A binder for this site on the DUF6252 family protein from Flavobacteriaceae had to cover a chemically mixed surface, where strands and loops placed aromatic and aliphatic side chains among hydroxyls and charges of both signs. Nothing was tested at the bench: all structures and effects on binding are a model's predictions.

Target sequence: MHKTLLLLLSSLFLFACCKSDDDIPTPDPNIPEIEKLPPATQTGANTVGCLVNGMAFLPSGLLPVGGNSNPYCGYYHDSFVLSFSIIKHENNTTAHGSESIAIYSSDTVLEQGGTYYLKDLDSSQTAAYKIVLSPSITYETNNEYTGELHITKLDKDNNIISGTFWFNAINEQGEVVEIREGRFDMVFDGWAG

Starting minibinder: MSYFKIVKLTVKDKNGKERKRIALIRYNENGKPKFLSFPLNEDELKILKEEYGISDDPEEIVR

The two are predicted to dock like this:
Amino acid sequence: MHKTLLLLLSSLFLFACCKSDDDIPTPDPNIPEIEKLPPATQTGANTVGCLVNGMAFLPSGLLPVGGNSNPYCGYYHDSFVLSFSIIKHENNTTAHGSESIAIYSSDTVLEQGGTYYLKDLDSSQTAAYKIVLSPSITYETNNEYTGELHITKLDKDNNIISGTFWFNAINEQGEVVEIREGRFDMVFDGWAG
Amino acid sequence: MSYFKIVKLTVKDKNGKERKRIALIRYNENGKPKFLSFPLNEDELKILKEEYGISDDPEEIVR
């Protein structure tokens, strides 16, 4: 758990009040997981991240085959997709697979400042977290385990869409995952339509 | 009653340049797409094809 970065667990998170190393025995320092996430900018930075059960989840891995991008954002008139993944075990591990998050909006012209509710798969907005293994484990929003997509910027002239999200999702075994602090700032593919 | 396909999408970027993507699409029983995701590599594609019983020959779709 404490293998990455310096962790400050106190209200002194702001830095300016940290003074002395020799006064307090500290645990293995790590950056808090939320501080690993990209800032919630609105410039088309092509950033996305969230917390999955409190752990930072950022797109990573080798270049995709088939022309895909990671992260990917498409906005097609009344449809929107945000998709991003961690490719696990490409760095000298023995396991194969990925973890992915996708958020999909259909039959809806998104608006800057709009809030949309992530619900079951047949609803206009839905989200999922999938562990792609053999076999895969899929967590989906439904009408009980829901969430929100909020659009903070939509600039169709420059193809920029930015926003925030959170959701709960459940798998077929009844296990729940909590997605929190989601933020994205993307240049989107646009379809003529 | 919903079903899945893996498809080759041709999409345009901001500058009008065509780009190809590989998408997993879930369709409802009326044939409307209700979910898209974009697998990253061949191992994912193999796993997803087996999981959903998808044929080996992806359909091409142009947008």

The 63-residue binder met the target with strands, loops and a helix. Each variant carried binder mutations made on the incumbent, the best design so far, which at first was the starting sequence.

The first variant combined F38R and L40E in a loop. F38 had rested against target N68, Y72 and V81, and L40 against target P64, N70, S85 and I87. It ranked far lower, with no reliable placement on the target. Putting charges into these partly nonpolar surroundings was probably costly.

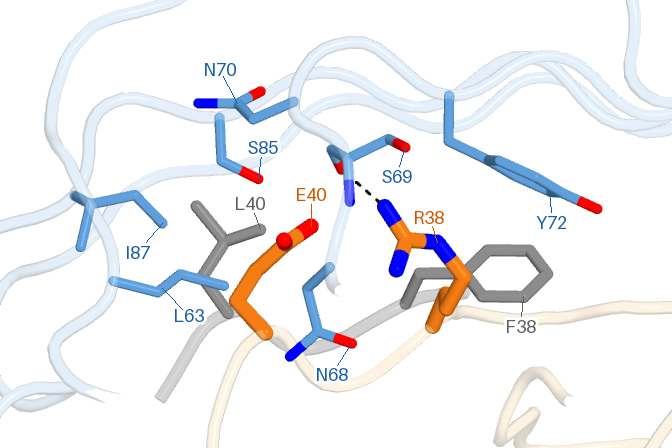
L40E and F38R near target N68, Y72 and I87, with old side chains gray, new ones orange and target residues blue. Throughout, dashed lines are the polar contacts of just the one model drawn; the discussion ignores those that don't recur across predictions.

S37R replaced a strand serine that grazed target S83 and A102, while E51H replaced a helix glutamate that formed a salt bridge with target K130 and a hydrogen bond with target S136. The pair was predicted to be very damaging, and the binding mode became uncertain. Arginine may have lacked room, and a mostly neutral histidine would pair poorly with lysine.

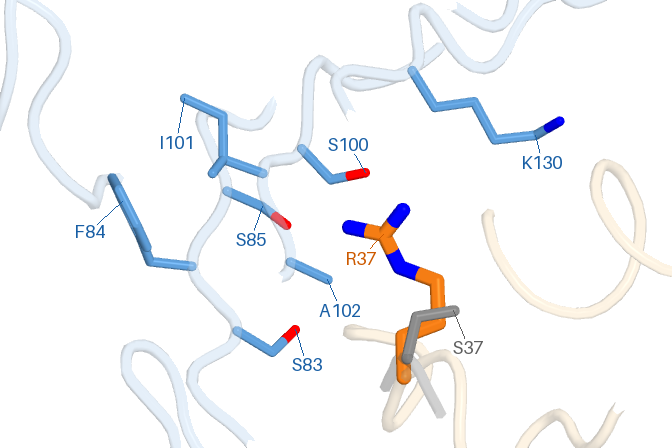
S37R with target S83, S85 and A102.

F38Y added a hydroxyl to the ring beside target V81, and D43E lengthened a helix residue that brushed target H96. The modelled interaction got weaker. E43 lay against that histidine, but Y38 lost target V81 and binder F35 lost target Y104. The hydroxyl may have displaced the ring, although neither mutation was tested alone.

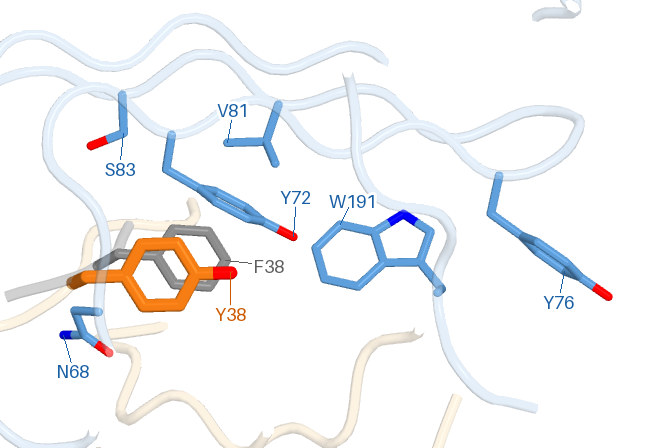
F38Y with target N68, Y72 and V81.

P39Q, E51S and R63M came together. The backbone of P39 had hydrogen-bonded to target N68, E51 had paired with target K130, and terminal R63 had leaned on target W191. This variant ranked much lower and could not be placed with confidence. Losing proline's rigidity or the salt bridge could each have contributed.

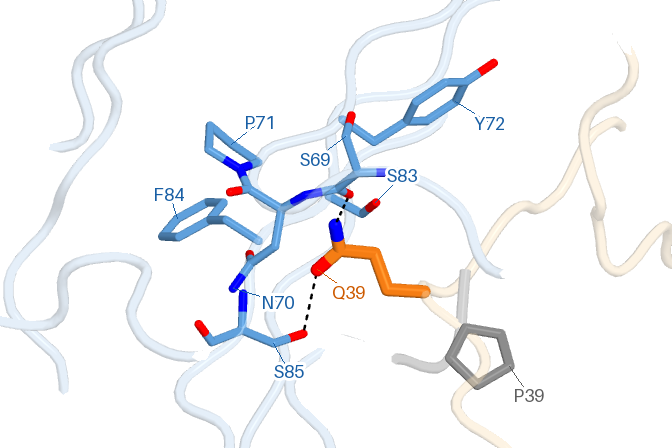
P39Q with target S69, N70 and Y72.

K14D reversed a loop charge beside target N158 and N159, and E44D shortened a helix residue that hydrogen-bonded to target S98 and touched target V132. The modelled interaction weakened sharply, leaving no dependable complex. Aspartate kept the charge of E44 but perhaps lacked its reach.

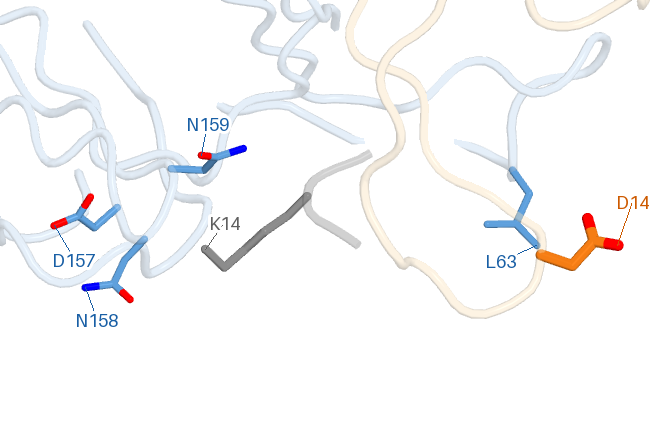
K14D with target D157, N158 and N159.

R21D and L40K altered two well-connected positions. On the second strand, R21 had formed a salt bridge with target D189, touched target Y72 and hydrogen-bonded to target G67 and S69; L40 had lain against target P64 and I87. They were predicted to be highly damaging, and no clear arrangement emerged. Plausibly, one acid now faced another while lysine brought charge to a nonpolar contact.

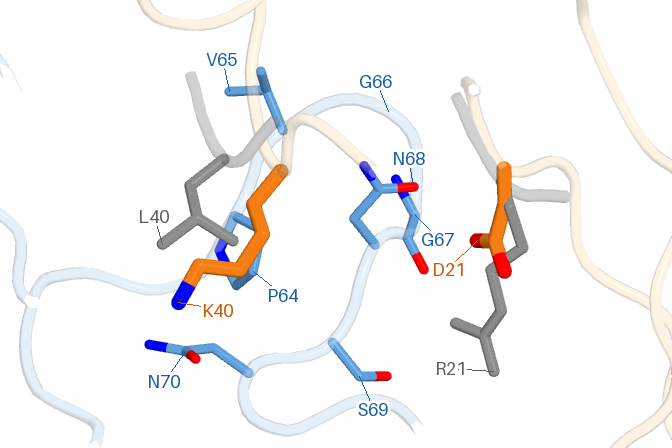
L40K and R21D with target P64, G67 and S69.

K14R kept the positive charge near target N158 and N159, while R26F replaced a strand arginine that lay on target L121 and paired with target E140. The ranking fell a long way, and the binder's position was unresolved. Phenylalanine might suit the leucine, but it could not replace the salt bridge.

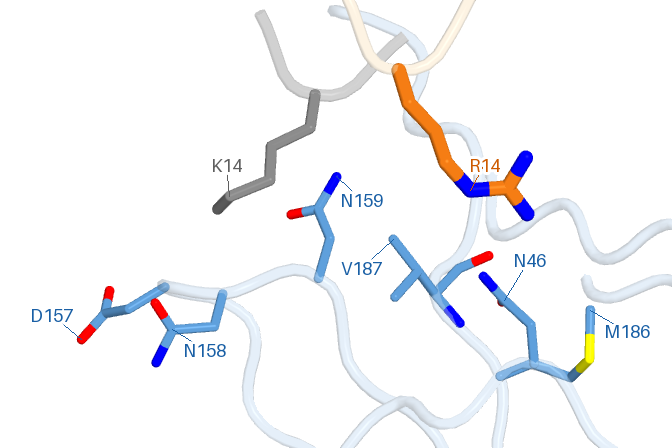
K14R with target N158, N159 and V187.

Y27H changed a strand residue with no lasting target contact, and N41T a loop residue that skimmed target V65 and I87. The modelled interaction became far weaker, with no trustworthy docking. The contacts did not explain this; an effect on the binder's own fold was possible.

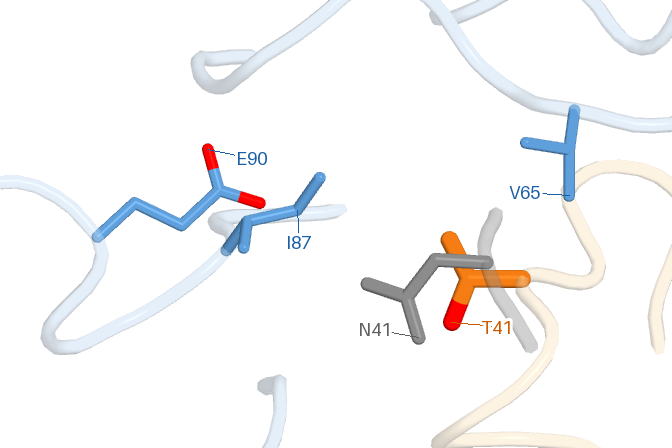
N41T with target V65, I87 and E90.

K32R, P33V and L40M all fell in loops. K32 had paired with target D107, P33 had lightly touched target Y104, and L40 had nestled by target P64 and I87. The variant ranked far below the incumbent and lacked a credible bound structure. Charge and nonpolar character were preserved, so shape or loop stiffness may have mattered.

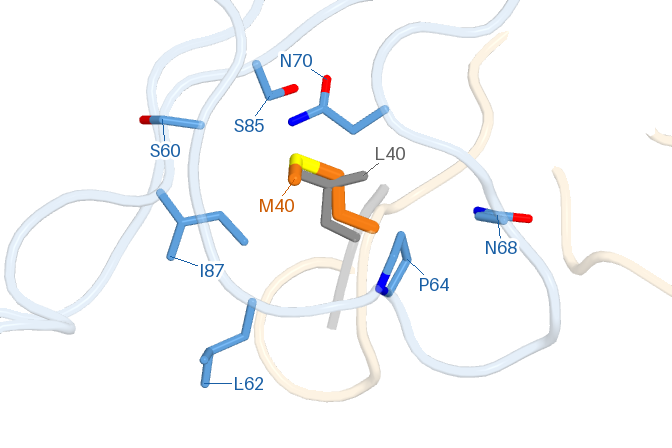
L40M with target P64, N70 and I87.

F38D removed the ring from target N68, Y72 and V81, and E42R reversed a helix charge at the edge of target V65. Together they were predicted to be severely damaging. D38 only grazed target S83, and R42 stayed peripheral. Binder R19 took over the salt bridge to target D189 from R21. A small acid probably could not fill the ring's space.

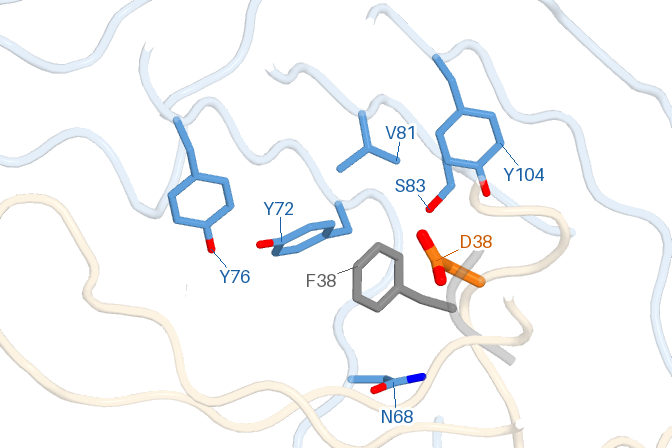
F38D with target Y72, V81 and S83.

N28E, K34I and E42A followed. K34, on the third strand, had hydrogen-bonded to target S106 and touched target D122; N28 and E42 had only brushed target D122 and V65, respectively. The modelled interaction was much weaker. The binder adopted a different orientation, in which none of the new residues held a steady contact. Losing the polar partnerships of K34 was one possible cause.

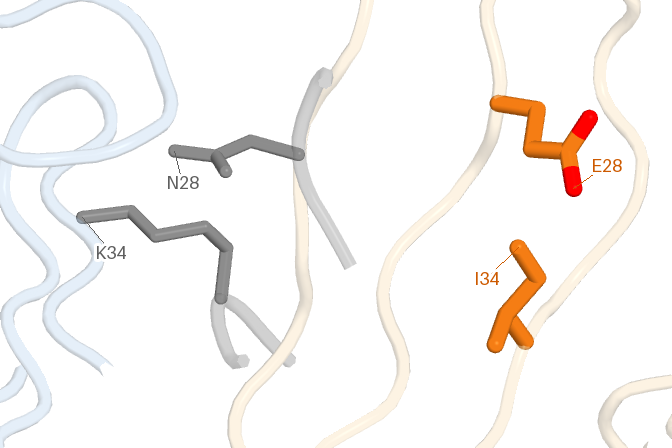
K34I and N28E, drawn without target residues.

N28D made the loop residue near target D122 acidic, and L36I rebranched a strand side chain resting on target Y104. This variant ranked higher and became the incumbent. I36 reached target W191 as well as Y104, whereas D28 made no steady contact. Binder K34 exchanged its hydrogen bond to target S106 for one to the backbone of target L121. Isoleucine's preference for strands may have helped, though its contribution was not isolated.

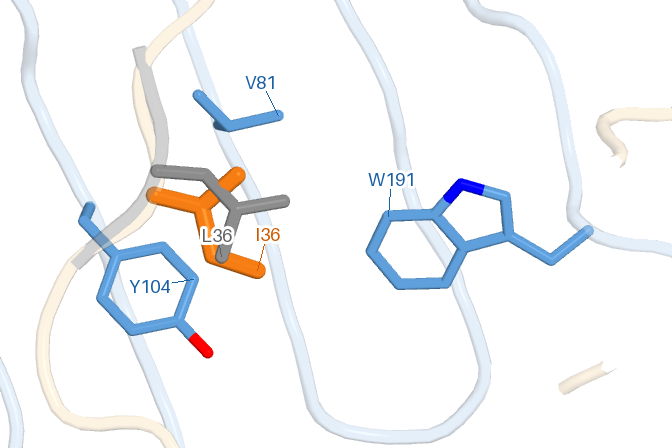
L36I with target V81, Y104 and W191.

E51L removed the acid facing target K130, and R63Y replaced a terminus now in faint contact with target Y76, A192 and G193. The ranking dropped steeply, with no convincing complex. Like histidine and serine before it, leucine could not supply a negative charge at position 51, a likely shared liability.

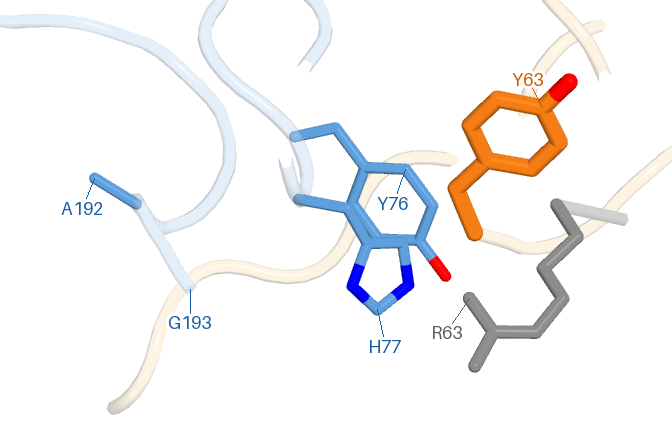
R63Y with target Y76, A192 and G193.

P33E replaced the proline at the fringe of target Y104, and S55T changed a loop residue without stable target contacts. The pair was predicted to be advantageous and was carried forward. E33 still only grazed the tyrosine and T55 remained uninvolved, but binder F35 gained contact with target L121 and E51 with the backbone of target S136. Any benefit was probably indirect.

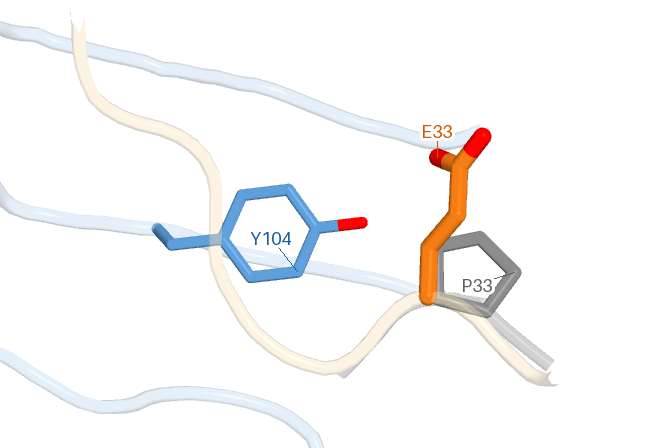
P33E with target Y104.

E18L, D43E and V62I were made together. Strand residue E18 had no regular partner, D43 barely met target H96, and strand residue V62 sat against target A192. The modelled interaction got stronger, and all three were kept. E43 lay along target A95 and H96, hydrogen-bonding to the histidine and to the backbone of target H96 and G97. I62 retained target A192, which L18 also brushed. Glutamate's extra reach may have helped, but D43E had also appeared in a lower-ranked variant with F38Y, so its value seemed to depend on context.

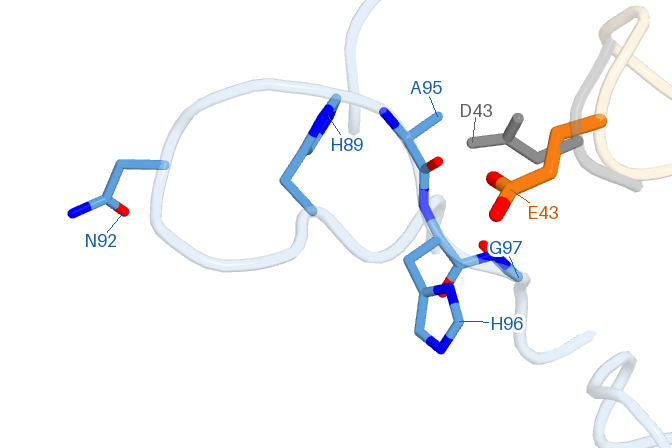
D43E with target A95, H96 and G97.

L9V shortened a strand residue with no persistent target contact, and Y52N replaced a helix tyrosine hydrogen-bonded to target K130. The variant ranked far lower. Neither new residue engaged the target, and binder R26 lost its salt bridge to target E140. Asparagine was probably too short to reach the lysine, and either mutation could have loosened the fold.

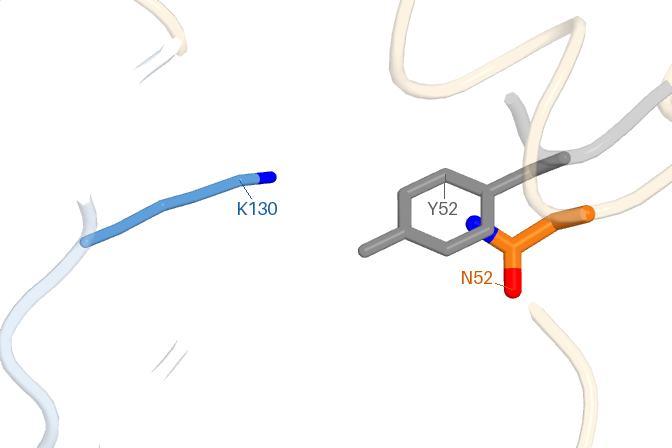
Y52N with target K130.

D13R, K34Y and F35W changed strand positions. D13 had skirted target N159 and D189, K34 had engaged target L121 and D122, and F35 had sat among target A102, Y104, L121, T126, A127 and A128. The combination was predicted to be strongly damaging. R13 gained a salt bridge to target D189, but Y34 lost the one to target D122, and W35 kept only target Y104. The indole was perhaps too large for the phenyl ring's seat.

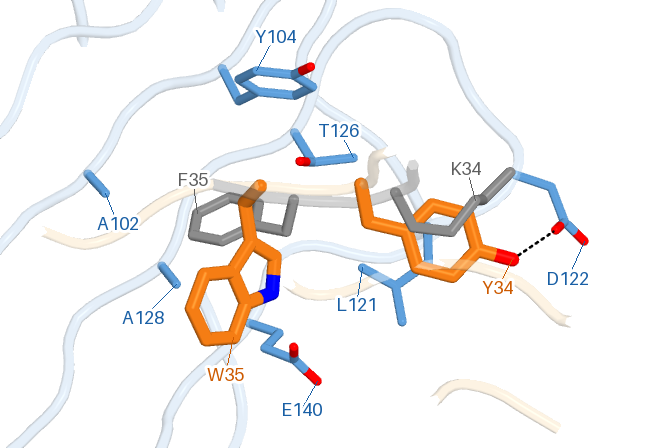
F35W and K34Y with target A102, Y104, L121 and D122.

The best design therefore carried E18L, N28D, P33E, L36I, D43E, S55T and V62I. It ranked far higher than the start, with a confidently predicted interface.

Final sequence: MSYFKIVKLTVKDKNGKLRKRIALIRYDENGKEKFISFPLNEEELKILKEEYGITDDPEEIIR

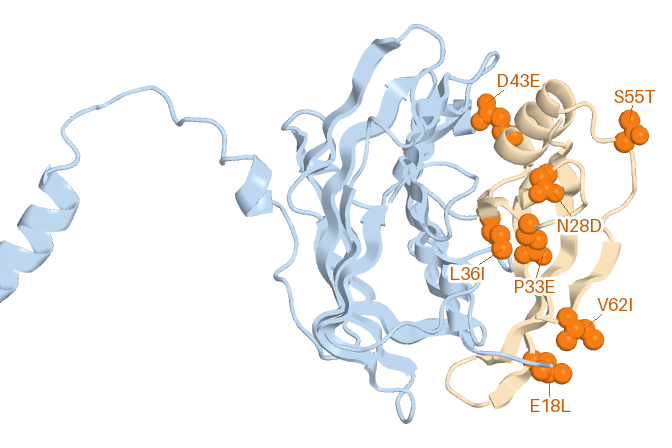
The final complex, with the target pale blue, the binder pale orange and side chains that differ from the start as orange spheres.

Because mutations always came in groups, the preferences at single positions remained inferences. The predictions favored a closely fitted nonpolar center on the binder: phenylalanine at 35 against target A102, Y104 and L121, isoleucine at 36 against target Y104, phenylalanine at 38 against target Y72 and V81, and leucine at 40 against target I87.

Around that center, they favored complementary charges, with binder R21, R26, K32 and K34 facing target D189, E140, D107 and D122, respectively. On the helix, they favored long polar side chains: E43 toward target H96, E44 toward target S98, and both E51 and Y52 toward target K130. The changes to avoid, on these predictions, were charges at 38 or 40, enlarged rings at 35 or 38, shorter residues at 44 or 52, and removal of an established salt bridge.